# Editing an antibody Fv against a Micromonospora crystallin-domain protein

The target was a Streptomyces killer toxin-like beta/gamma crystallin domain-containing protein from Micromonospora.

Target sequence: MAAGVAAAVLGLSTSLVTATAAQAAPDNCQNGQIVGLYANWPNSAMSWLSVCAGTFTVNKSGDLFESNNWSGWFQVGSRKTLFCDNQSLWVTGTPGQNAVVSKVYVSVTRMPGC

Starting antibody Fv: VH: QVQLQESGPGLVKPSETLSLTCTVSGFSDSRIHYHWVRQAPGKGLEWLGVISKYGSTLYNTPFTSRLTISVDTSKNQFSLKLSSVTAADTAVYYCARLVDSVLDHWGQGTLVTVSS VL: EIVLTQSPDFQSVTPKEKVTITCRASQSVSSYLHWYQQKPDQSPKLLIKHASTLESGIPSRFSGSGSGTDFTLTINSLEAEDAATYYCQQSYGSYTTFGQGTKLEIK

Co-folded model of the target and the binder:
Amino acid sequence: MAAGVAAAVLGLSTSLVTATAAQAAPDNCQNGQIVGLYANWPNSAMSWLSVCAGTFTVNKSGDLFESNNWSGWFQVGSRKTLFCDNQSLWVTGTPGQNAVVSKVYVSVTRMPGC
Amino acid sequence: QVQLQESGPGLVKPSETLSLTCTVSGFSDSRIHYHWVRQAPGKGLEWLGVISKYGSTLYNTPFTSRLTISVDTSKNQFSLKLSSVTAADTAVYYCARLVDSVLDHWGQGTLVTVSS
Amino acid sequence: EIVLTQSPDFQSVTPKEKVTITCRASQSVSSYLHWYQQKPDQSPKLLIKHASTLESGIPSRFSGSGSGTDFTLTINSLEAEDAATYYCQQSYGSYTTFGQGTKLEIK
């Protein structure tokens, strides 16, 4: 895989953000339609992002998750949190508080409950 | 290309709520974040808080109980409300755009006087 | 809270001289330190981003240096139009703060 488009488990925790390929099959990839996690919003870059649907192993610390045109869920510990399009969500519910997001599911279609 | 303009009443009575609006033109990037900063006469710059396009906010700690920032995407506007004002809240209020962790565009600023 | 302390608070300077303004952070901000110029009755204008990167359109007589806790803004041959107040700003983490400002006047 070229740099900048690689699985979330690459060992680099720098400002270089890598997209993770979809688990089932790359599908519905949409350039410029980013779903992702900020390390320290608003001043940091995203620590993880995708432009595709799929289930991703992420394991990145962050505080704010932004969905843009996507829906799905993100996971902190055992808790999965639904996200719908056009949302910015504090990953713990507390502004500015960081947690490790272990997995993200980005749905091909709008999630139930959106 | 991006332009920001503050508007609202220039005079507010003590104990009331200061209310301002920032109108943004030329906006197209959803990763852009908007800030409120103020400056008391003859004093330095004080950051108040930030809002995302989708309404998530982070406030400077001294203001968490009095400050509300909100966004109306249909009007390309974001707003500030500061409750229970005193003379210490007299300042020029700026809205500003954050890109790449820097505030690269600022509005003209609007003076709000809290008369005691 | 990360406190930024600028030095000096005020300086009166002859044109063509070199001017140095410092900003000290109460804890490391890495390179997330930025400089702004504010002329009377105007809004702040970005000069230097990320400690040392000159913003597009800013004259090359302006430069910045430092990392961690100690930062410097340098004007190498002051012009009359550089009379202004200068602020440092940190964006380390999610919260931002400004220095108290350095007012620069021309003799």
């Amino acid at each position: 895989m070229a740099a900048g488009v690689a699985a979330a488990v690459l060992g680099l925790s720098t400002s270089l953000v890598t997209a993770t390929a979809a688990q089932a099959a790359p599908d519905n990839c949409q350039n410029g339609q980013i779903v992702g996690l900020y390390a320290n919003w608003p001043n940091s870059a995203m620590s993880w992002l995708s432009v595709c649907a799929g289930t991703f192993t992420v394991n990145k610390s962050g505080d704010l998750f932004e969905s843009n045109n996507w829906s799905g869920w993100f996971q902190v510990g055992s808790r999965k949190t639904l996200f719908c399009d056009n949302q910015s969500l504090w990953v713990t519910g507390t502004p500015g508080q960081n947690a490790v997001v272990s997995k993200v599911y980005v749905s091909v279609t709008r999630m139930p409950g959106c | 290309q991006v332009q920001l303009q503050e508007s609202g009443p220039g005079l507010v009575k003590p104990s009331e709520t200061l209310s301002l609006t920032c109108t943004v033109s030329g906006f197209s990037d959803s990763r852009i974040h908007y800030h409120w900063v103020r400056q008391a006469p003859g004093k330095g710059l004080e950051w108040l808080g930030v809002i995302s396009k989708y309404g998530s906010t982070l406030y400077n700690t001294p203001f968490t109980s009095r400050l509300t920032i909100s966004v109306d995407t249909s009007k390309n506007q974001f707003s500030l409300k500061l409750s229970s004002v005193t003379a210490a809240d007299t300042a020029v209020y700026y809205c500003a755009r954050l890109v790449d962790s820097v505030l690269d565009h600022w509005g003209q600023g609007t003076l709000v006087t809290v008369s005691s | 809270e990360i406190v930024l302390t600028q030095s000096p608070d005020f300086q009166s300077v002859t044109p063509k001289e070199k001017v140095t303004i410092t900003c000290r952070a109460s804890q490391s901000v890495s390179s997330y330190l930025h400089w702004y110029q504010q002329k009377p009755d105007q809004s702040p204008k970005l000069l230097i981003k990320h400690a040392s990167t000159l913003e597009s359109g800013i004259p090359s007589r302006f430069s910045g240096s430092g990392s961690g806790t100690d930062f410097t803004l340098t004007i190498n041959s002051l012009e009359a139009e550089d009379a202004a107040t200068y602020y440092c700003q940190q964006s380390y983490g999610s919260y931002t703060t400004f220095g108290q400002g350095t007012k620069l006047e021309i003799k």

Numbering runs sequentially along each chain, without an antibody scheme. All structures and changes in binding were computed, not measured.

The site centred on a target loop carrying Trp41, Pro42 and Asn43, beside strands carrying Asp63 and Ser88. Heavy-chain His33 and Val50 lay against target Trp41 and Pro42, while the light chain met target Trp41, Asn43 and Asp63.

## Design 1: light-chain Gly93→Thr

Light-chain Gly93, in CDR-L3, hydrogen-bonded through its backbone to target Asn43. With threonine there, predicted affinity was lower, and the start remained the running best. The bond survived, so the contacts did not explain the decline.

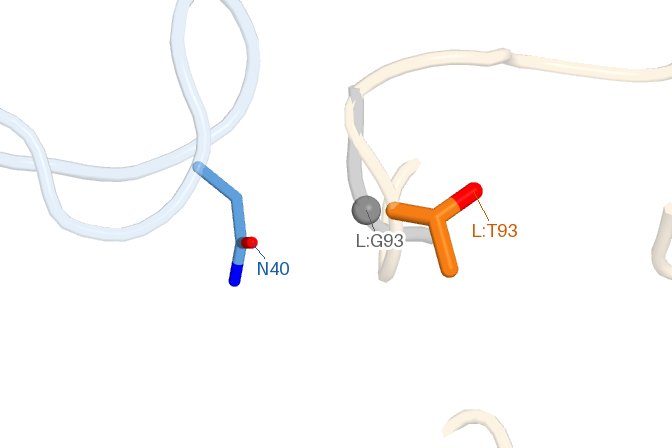
Light-chain Gly93→Thr near target Asn40, with the old side chain gray, the new one orange and target residues blue. Dashes in these pictures mark polar contacts in a single prediction; only those that persist from model to model count as bonds in the text.

## Design 2: heavy-chain Tyr54→Lys and Ser56→Val, light-chain Ser30→Gly

In CDR-H2, heavy-chain Tyr54 hydrogen-bonded to target Asn68 and lay across Asn86, Gln87 and Ser88. Heavy-chain Ser56 bonded to the target Ser88 backbone, while light-chain Ser30 had no consistent contact. Computed binding went up, and all three edits entered the running best.

Lys54 formed a salt bridge with target Glu66, and Val56 nestled against target Trp41, Leu64 and Trp90. Elsewhere, heavy-chain His33 lost its hydrogen bond to target Trp41, and heavy-chain Ser101 traded packing against target Asn43 for a bond to its backbone. Charge pairing and burial of nonpolar surface plausibly helped, though this design isolated neither.

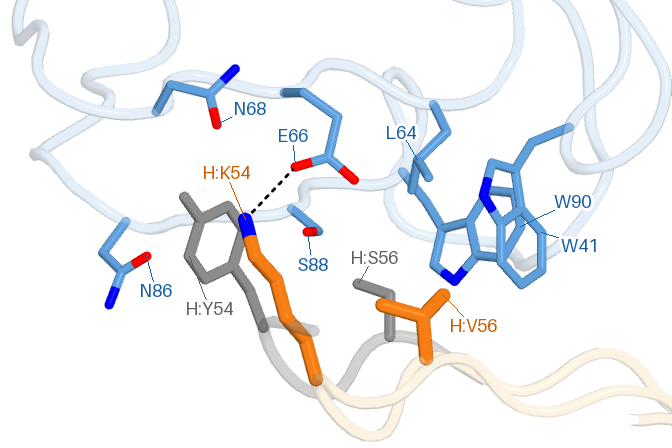
Heavy-chain Tyr54→Lys and Ser56→Val with target Trp41, Leu64, Glu66 and Trp90.

## Design 3: heavy-chain Ser52→Ala, light-chain Ser91→Phe and Gly93→Glu

Heavy-chain Ser52 touched target Trp41, while light-chain Ser91 and Gly93 contacted target Asn43. The combination was predicted to be strongly deleterious and was dropped. No reliable complex emerged. Larger side chains may have crowded target Asn43, but no single edit could be blamed.

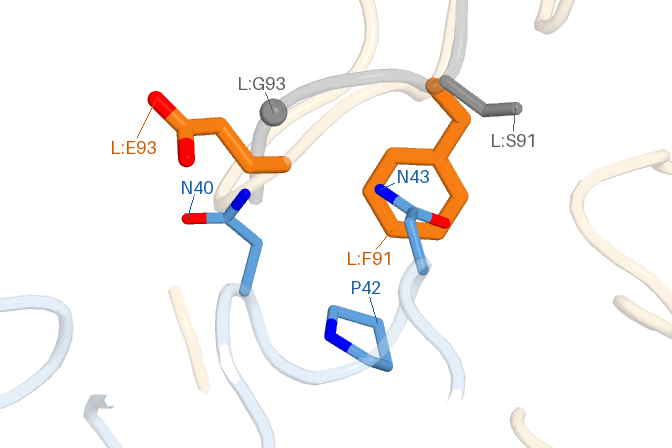
Light-chain Ser91→Phe and Gly93→Glu, overlaid on the earlier pose near target Asn40, Pro42 and Asn43.

## Design 4: heavy-chain Lys54→Tyr and Val56→Ser, light-chain Tyr32→Asn

Heavy-chain Lys54 paired with target Glu66, heavy-chain Val56 covered the nonpolar patch, and light-chain Tyr32 had no stable partner. By the model, this variant was far less likely to bind than the running best. Its placement was uncertain. Undoing the CDR-H2 edits probably mattered, although the light-chain edit could have contributed.

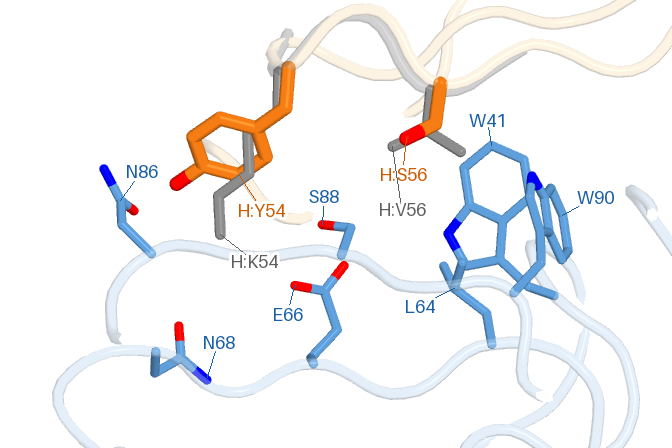
Heavy-chain Lys54→Tyr and Val56→Ser, overlaid on the earlier pose near target Trp41, Glu66 and Trp90.

## Design 5: heavy-chain Ser101→Ala, light-chain Gly93→Met and Ser94→Ile

Heavy-chain Ser101 and light-chain Gly93 hydrogen-bonded to target Asn43, and light-chain Ser94 to target Asp63 and the Trp41 backbone. Computed binding went down sharply, and the edits were discarded. The new contacts could not be trusted, but removing the serine hydroxyls was a possible cause.

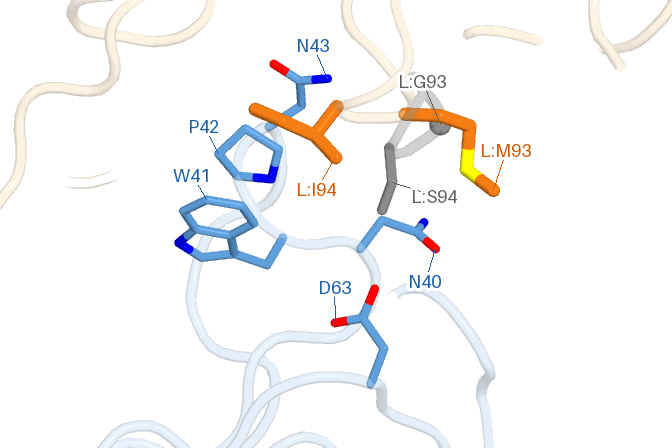
Light-chain Gly93→Met and Ser94→Ile, overlaid on the earlier pose near target Trp41, Asn43 and Asp63.

## Design 6: heavy-chain Lys54→Asn, light-chain Ser91→His and Tyr92→Phe

Heavy-chain Lys54 held the salt bridge, light-chain Ser91 rested against target Asn43, and light-chain Tyr92 grazed target Asn40. Together the edits were predicted to be harmful, so the running best stood.

Asn54 hydrogen-bonded to target Ser88. Both new light-chain residues made backbone bonds to target Asn43, which lost its bonds to heavy-chain Ser101 and light-chain Gly93. The new contacts may not have repaid these losses and the missing salt bridge.

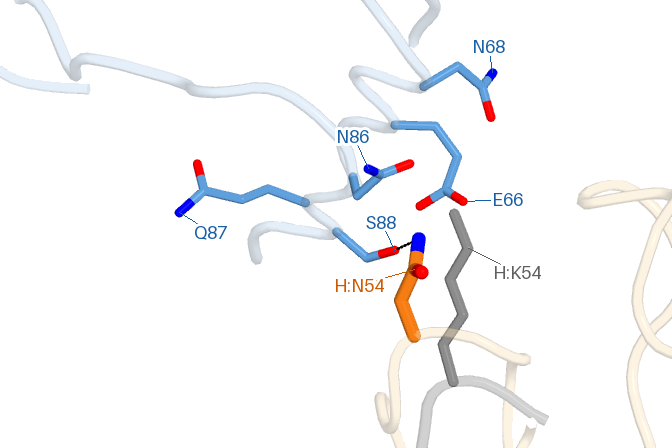
Heavy-chain Lys54→Asn with target Glu66, Asn86 and Ser88.

## Design 7: heavy-chain His33→Tyr

Heavy-chain His33, in CDR-H1, lay against target Trp41 and Pro42. Predicted affinity was lower with tyrosine, and histidine stayed. Tyrosine touched the same residues, but heavy-chain Val56 lost target Trp90 and heavy-chain Leu98 lost target Pro42, suggesting that the larger ring displaced neighbouring contacts.

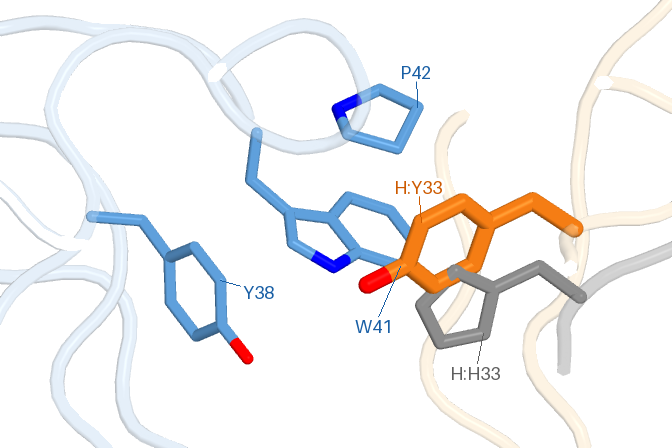
Heavy-chain His33→Tyr with target Tyr38, Trp41 and Pro42.

## Design 8: heavy-chain Ser52→Phe and Leu98→Lys, light-chain Gly93→Gln

The original residues contacted target Trp41, Pro42 and Asn43, respectively. This set was predicted to be very harmful and was not kept. The Fv could not be placed with confidence. Bulk beside target Trp41 or charge against nonpolar Pro42 might have been responsible.

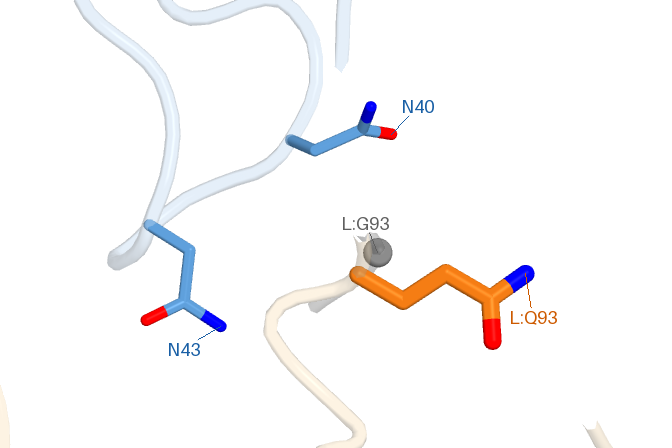
Light-chain Gly93→Gln, overlaid on the earlier pose near target Asn40 and Asn43.

## Design 9: heavy-chain Val99→Tyr

Heavy-chain Val99, in CDR-H3, made no lasting target contact. Tyrosine was predicted to be beneficial and joined the running best. It had no steady partner on the target either, leaving the gain unexplained by contacts.

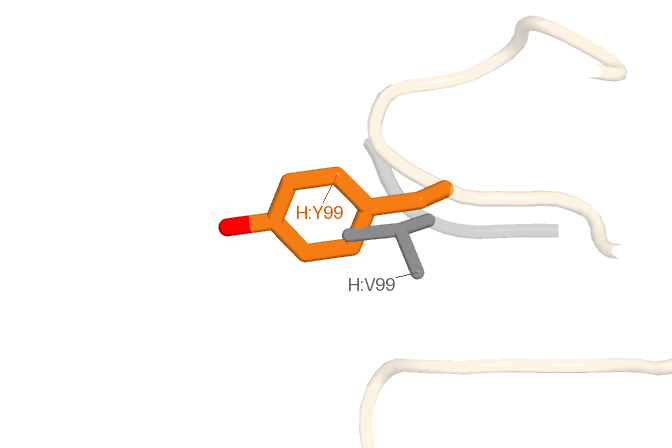
Heavy-chain Val99→Tyr, with no target residue close enough to draw.

## Design 10: heavy-chain Thr57→Tyr

Heavy-chain Thr57, in CDR-H2, only brushed target Trp41 and Trp90. Computed binding went down, so threonine was retained. Tyrosine made the same faint contacts, which offered no explanation.

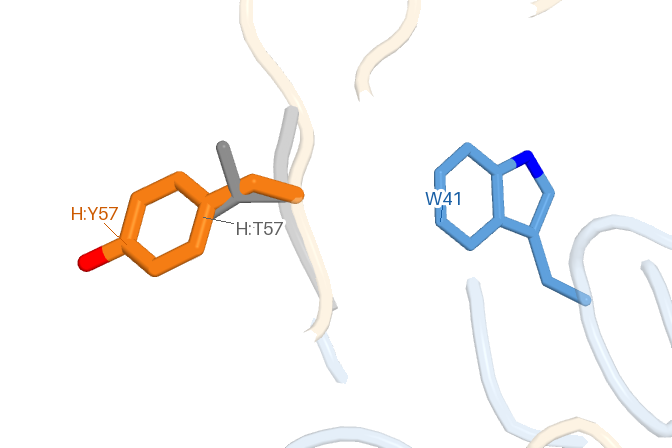
Heavy-chain Thr57→Tyr near target Trp41.

## Design 11: heavy-chain Val56→Ser

Heavy-chain Val56 sat against target Trp41, Leu64 and Trp90. With this edit alone, predicted affinity was much lower, and valine stayed. Although no dependable structure resulted, the comparison suggested that a small polar side chain could not replace valine's nonpolar packing.

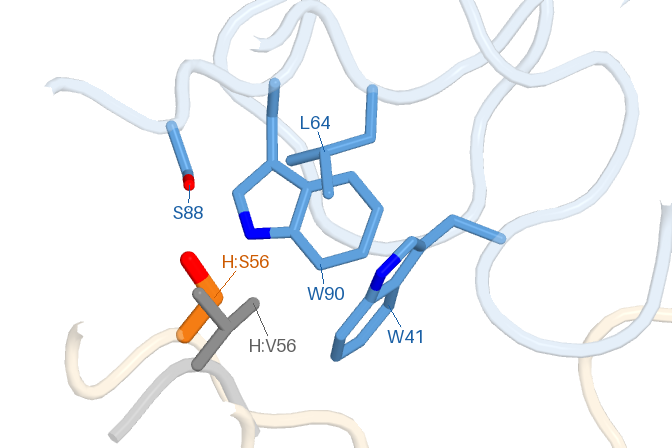
Heavy-chain Val56→Ser with target Trp41, Leu64 and Trp90.

## Design 12: heavy-chain Leu98→Trp

Heavy-chain Leu98, in CDR-H3, leaned on target Pro42. The tryptophan variant was more likely to bind, by the model, and became the running best.

Trp98 kept the packing and added a hydrogen bond to the target Pro42 backbone. Indole offers both a flat face and an NH donor, which probably suited this proline. Heavy-chain His33 regained its bond to target Trp41, and heavy-chain Ser101 switched from target Asn43 to Ser44. Target Asn43 also lost its packing with light-chain Ser91 and its bond to light-chain Gly93.

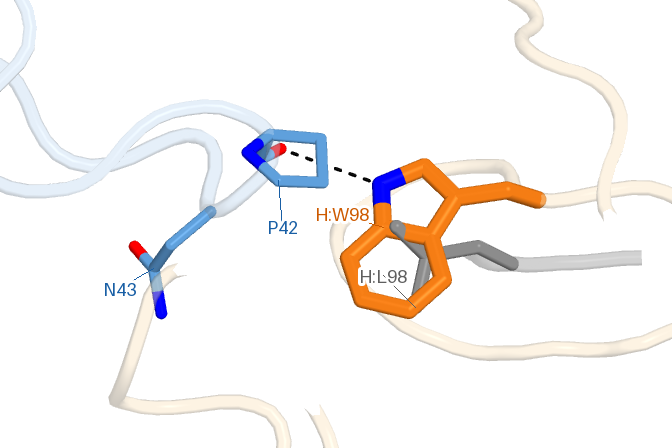
Heavy-chain Leu98→Trp with target Pro42 and Asn43.

## Design 13: heavy-chain Val56→Leu and Trp98→Lys, light-chain Tyr95→Met

Heavy-chain Val56 occupied the nonpolar patch, heavy-chain Trp98 held target Pro42, and light-chain Tyr95 skimmed target Pro95 and Gly96. The edits were predicted to be highly deleterious and were set aside. The binding geometry was unresolved. Losing the indole was a plausible cause, inseparable from the other changes.

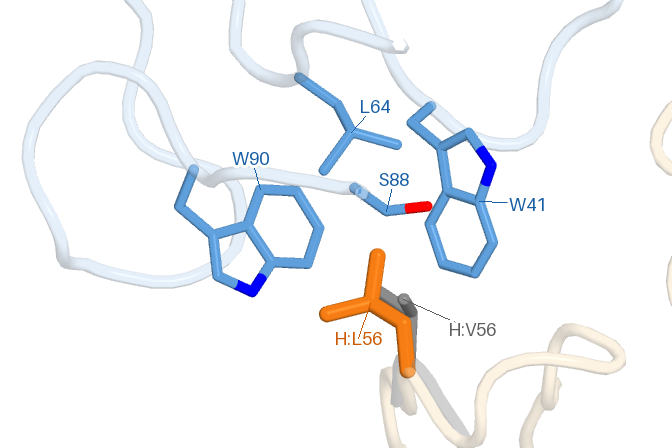
Heavy-chain Val56→Leu with target Trp41, Leu64 and Trp90.

## Design 14: heavy-chain Val56→Phe

Heavy-chain Val56 still touched target Trp41, Leu64 and Trp90. Computed binding went far down, leaving the running best unchanged. Phenylalanine kept those partners and reached target Ser88, and heavy-chain Leu58 gained target Trp90, but heavy-chain Ser52 lost target Trp41. Despite the added contacts, the ring was probably too large for this space.

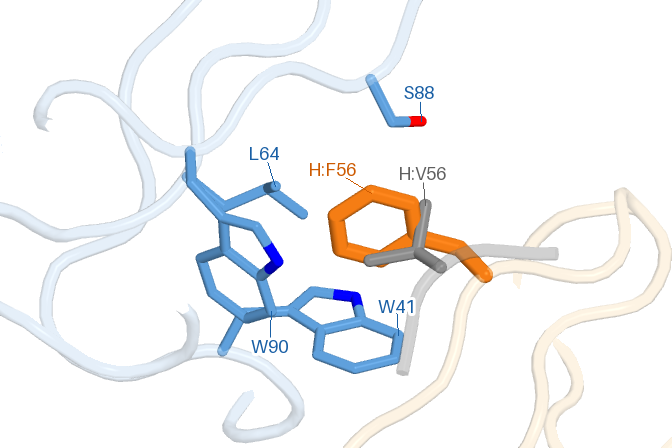
Heavy-chain Val56→Phe with target Trp41, Leu64, Ser88 and Trp90.

## Design 15: light-chain Ser94→Tyr

Light-chain Ser94 touched target Asn40 and hydrogen-bonded to target Asp63 and the Trp41 backbone. Predicted affinity was far lower with tyrosine, and serine was kept. No convincing arrangement was found. Tyrosine's hydroxyl likely sat too far out to reproduce serine's bonds.

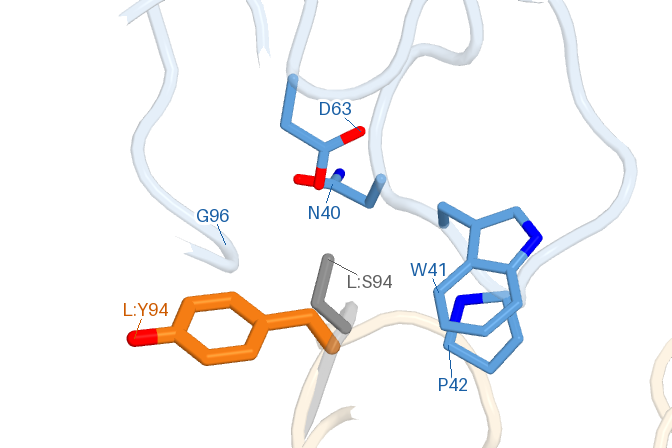
Light-chain Ser94→Tyr with target Asn40, Trp41 and Asp63.

## The resulting Fv and the target's preferences

Design 12 was the overall best, with predicted affinity far above the start. It carried heavy-chain Tyr54→Lys, Ser56→Val, Leu98→Trp and Val99→Tyr, plus light-chain Ser30→Gly.

Final sequence: VH: QVQLQESGPGLVKPSETLSLTCTVSGFSDSRIHYHWVRQAPGKGLEWLGVISKKGVTLYNTPFTSRLTISVDTSKNQFSLKLSSVTAADTAVYYCARWYDSVLDHWGQGTLVTVSS VL: EIVLTQSPDFQSVTPKEKVTITCRASQSVGSYLHWYQQKPDQSPKLLIKHASTLESGIPSRFSGSGSGTDFTLTINSLEAEDAATYYCQQSYGSYTTFGQGTKLEIK

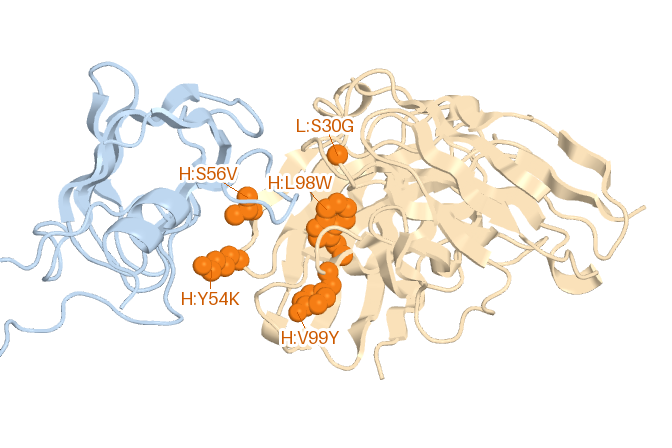
The final complex, with the target pale blue, the binder pale orange and side chains differing from the start as orange spheres.

The predictions favored close packing around target Trp41 and Pro42. Heavy-chain position 56 suited compact, nonpolar valine, and heavy-chain position 98 suited tryptophan, which both packed and hydrogen-bonded. Light-chain position 94 favored a small hydroxyl beside target Asp63. A positive heavy-chain Lys54 opposite target Glu66 also appeared useful, though it was never tested alone, and heavy-chain Tyr99 was preferred for reasons the contacts did not reveal.

The predictions argued against serine or phenylalanine at heavy-chain 56, tyrosine at heavy-chain 33 or 57 or light-chain 94, and threonine at light-chain 93. They favored side chains that fitted the available space over those that merely touched more of the target.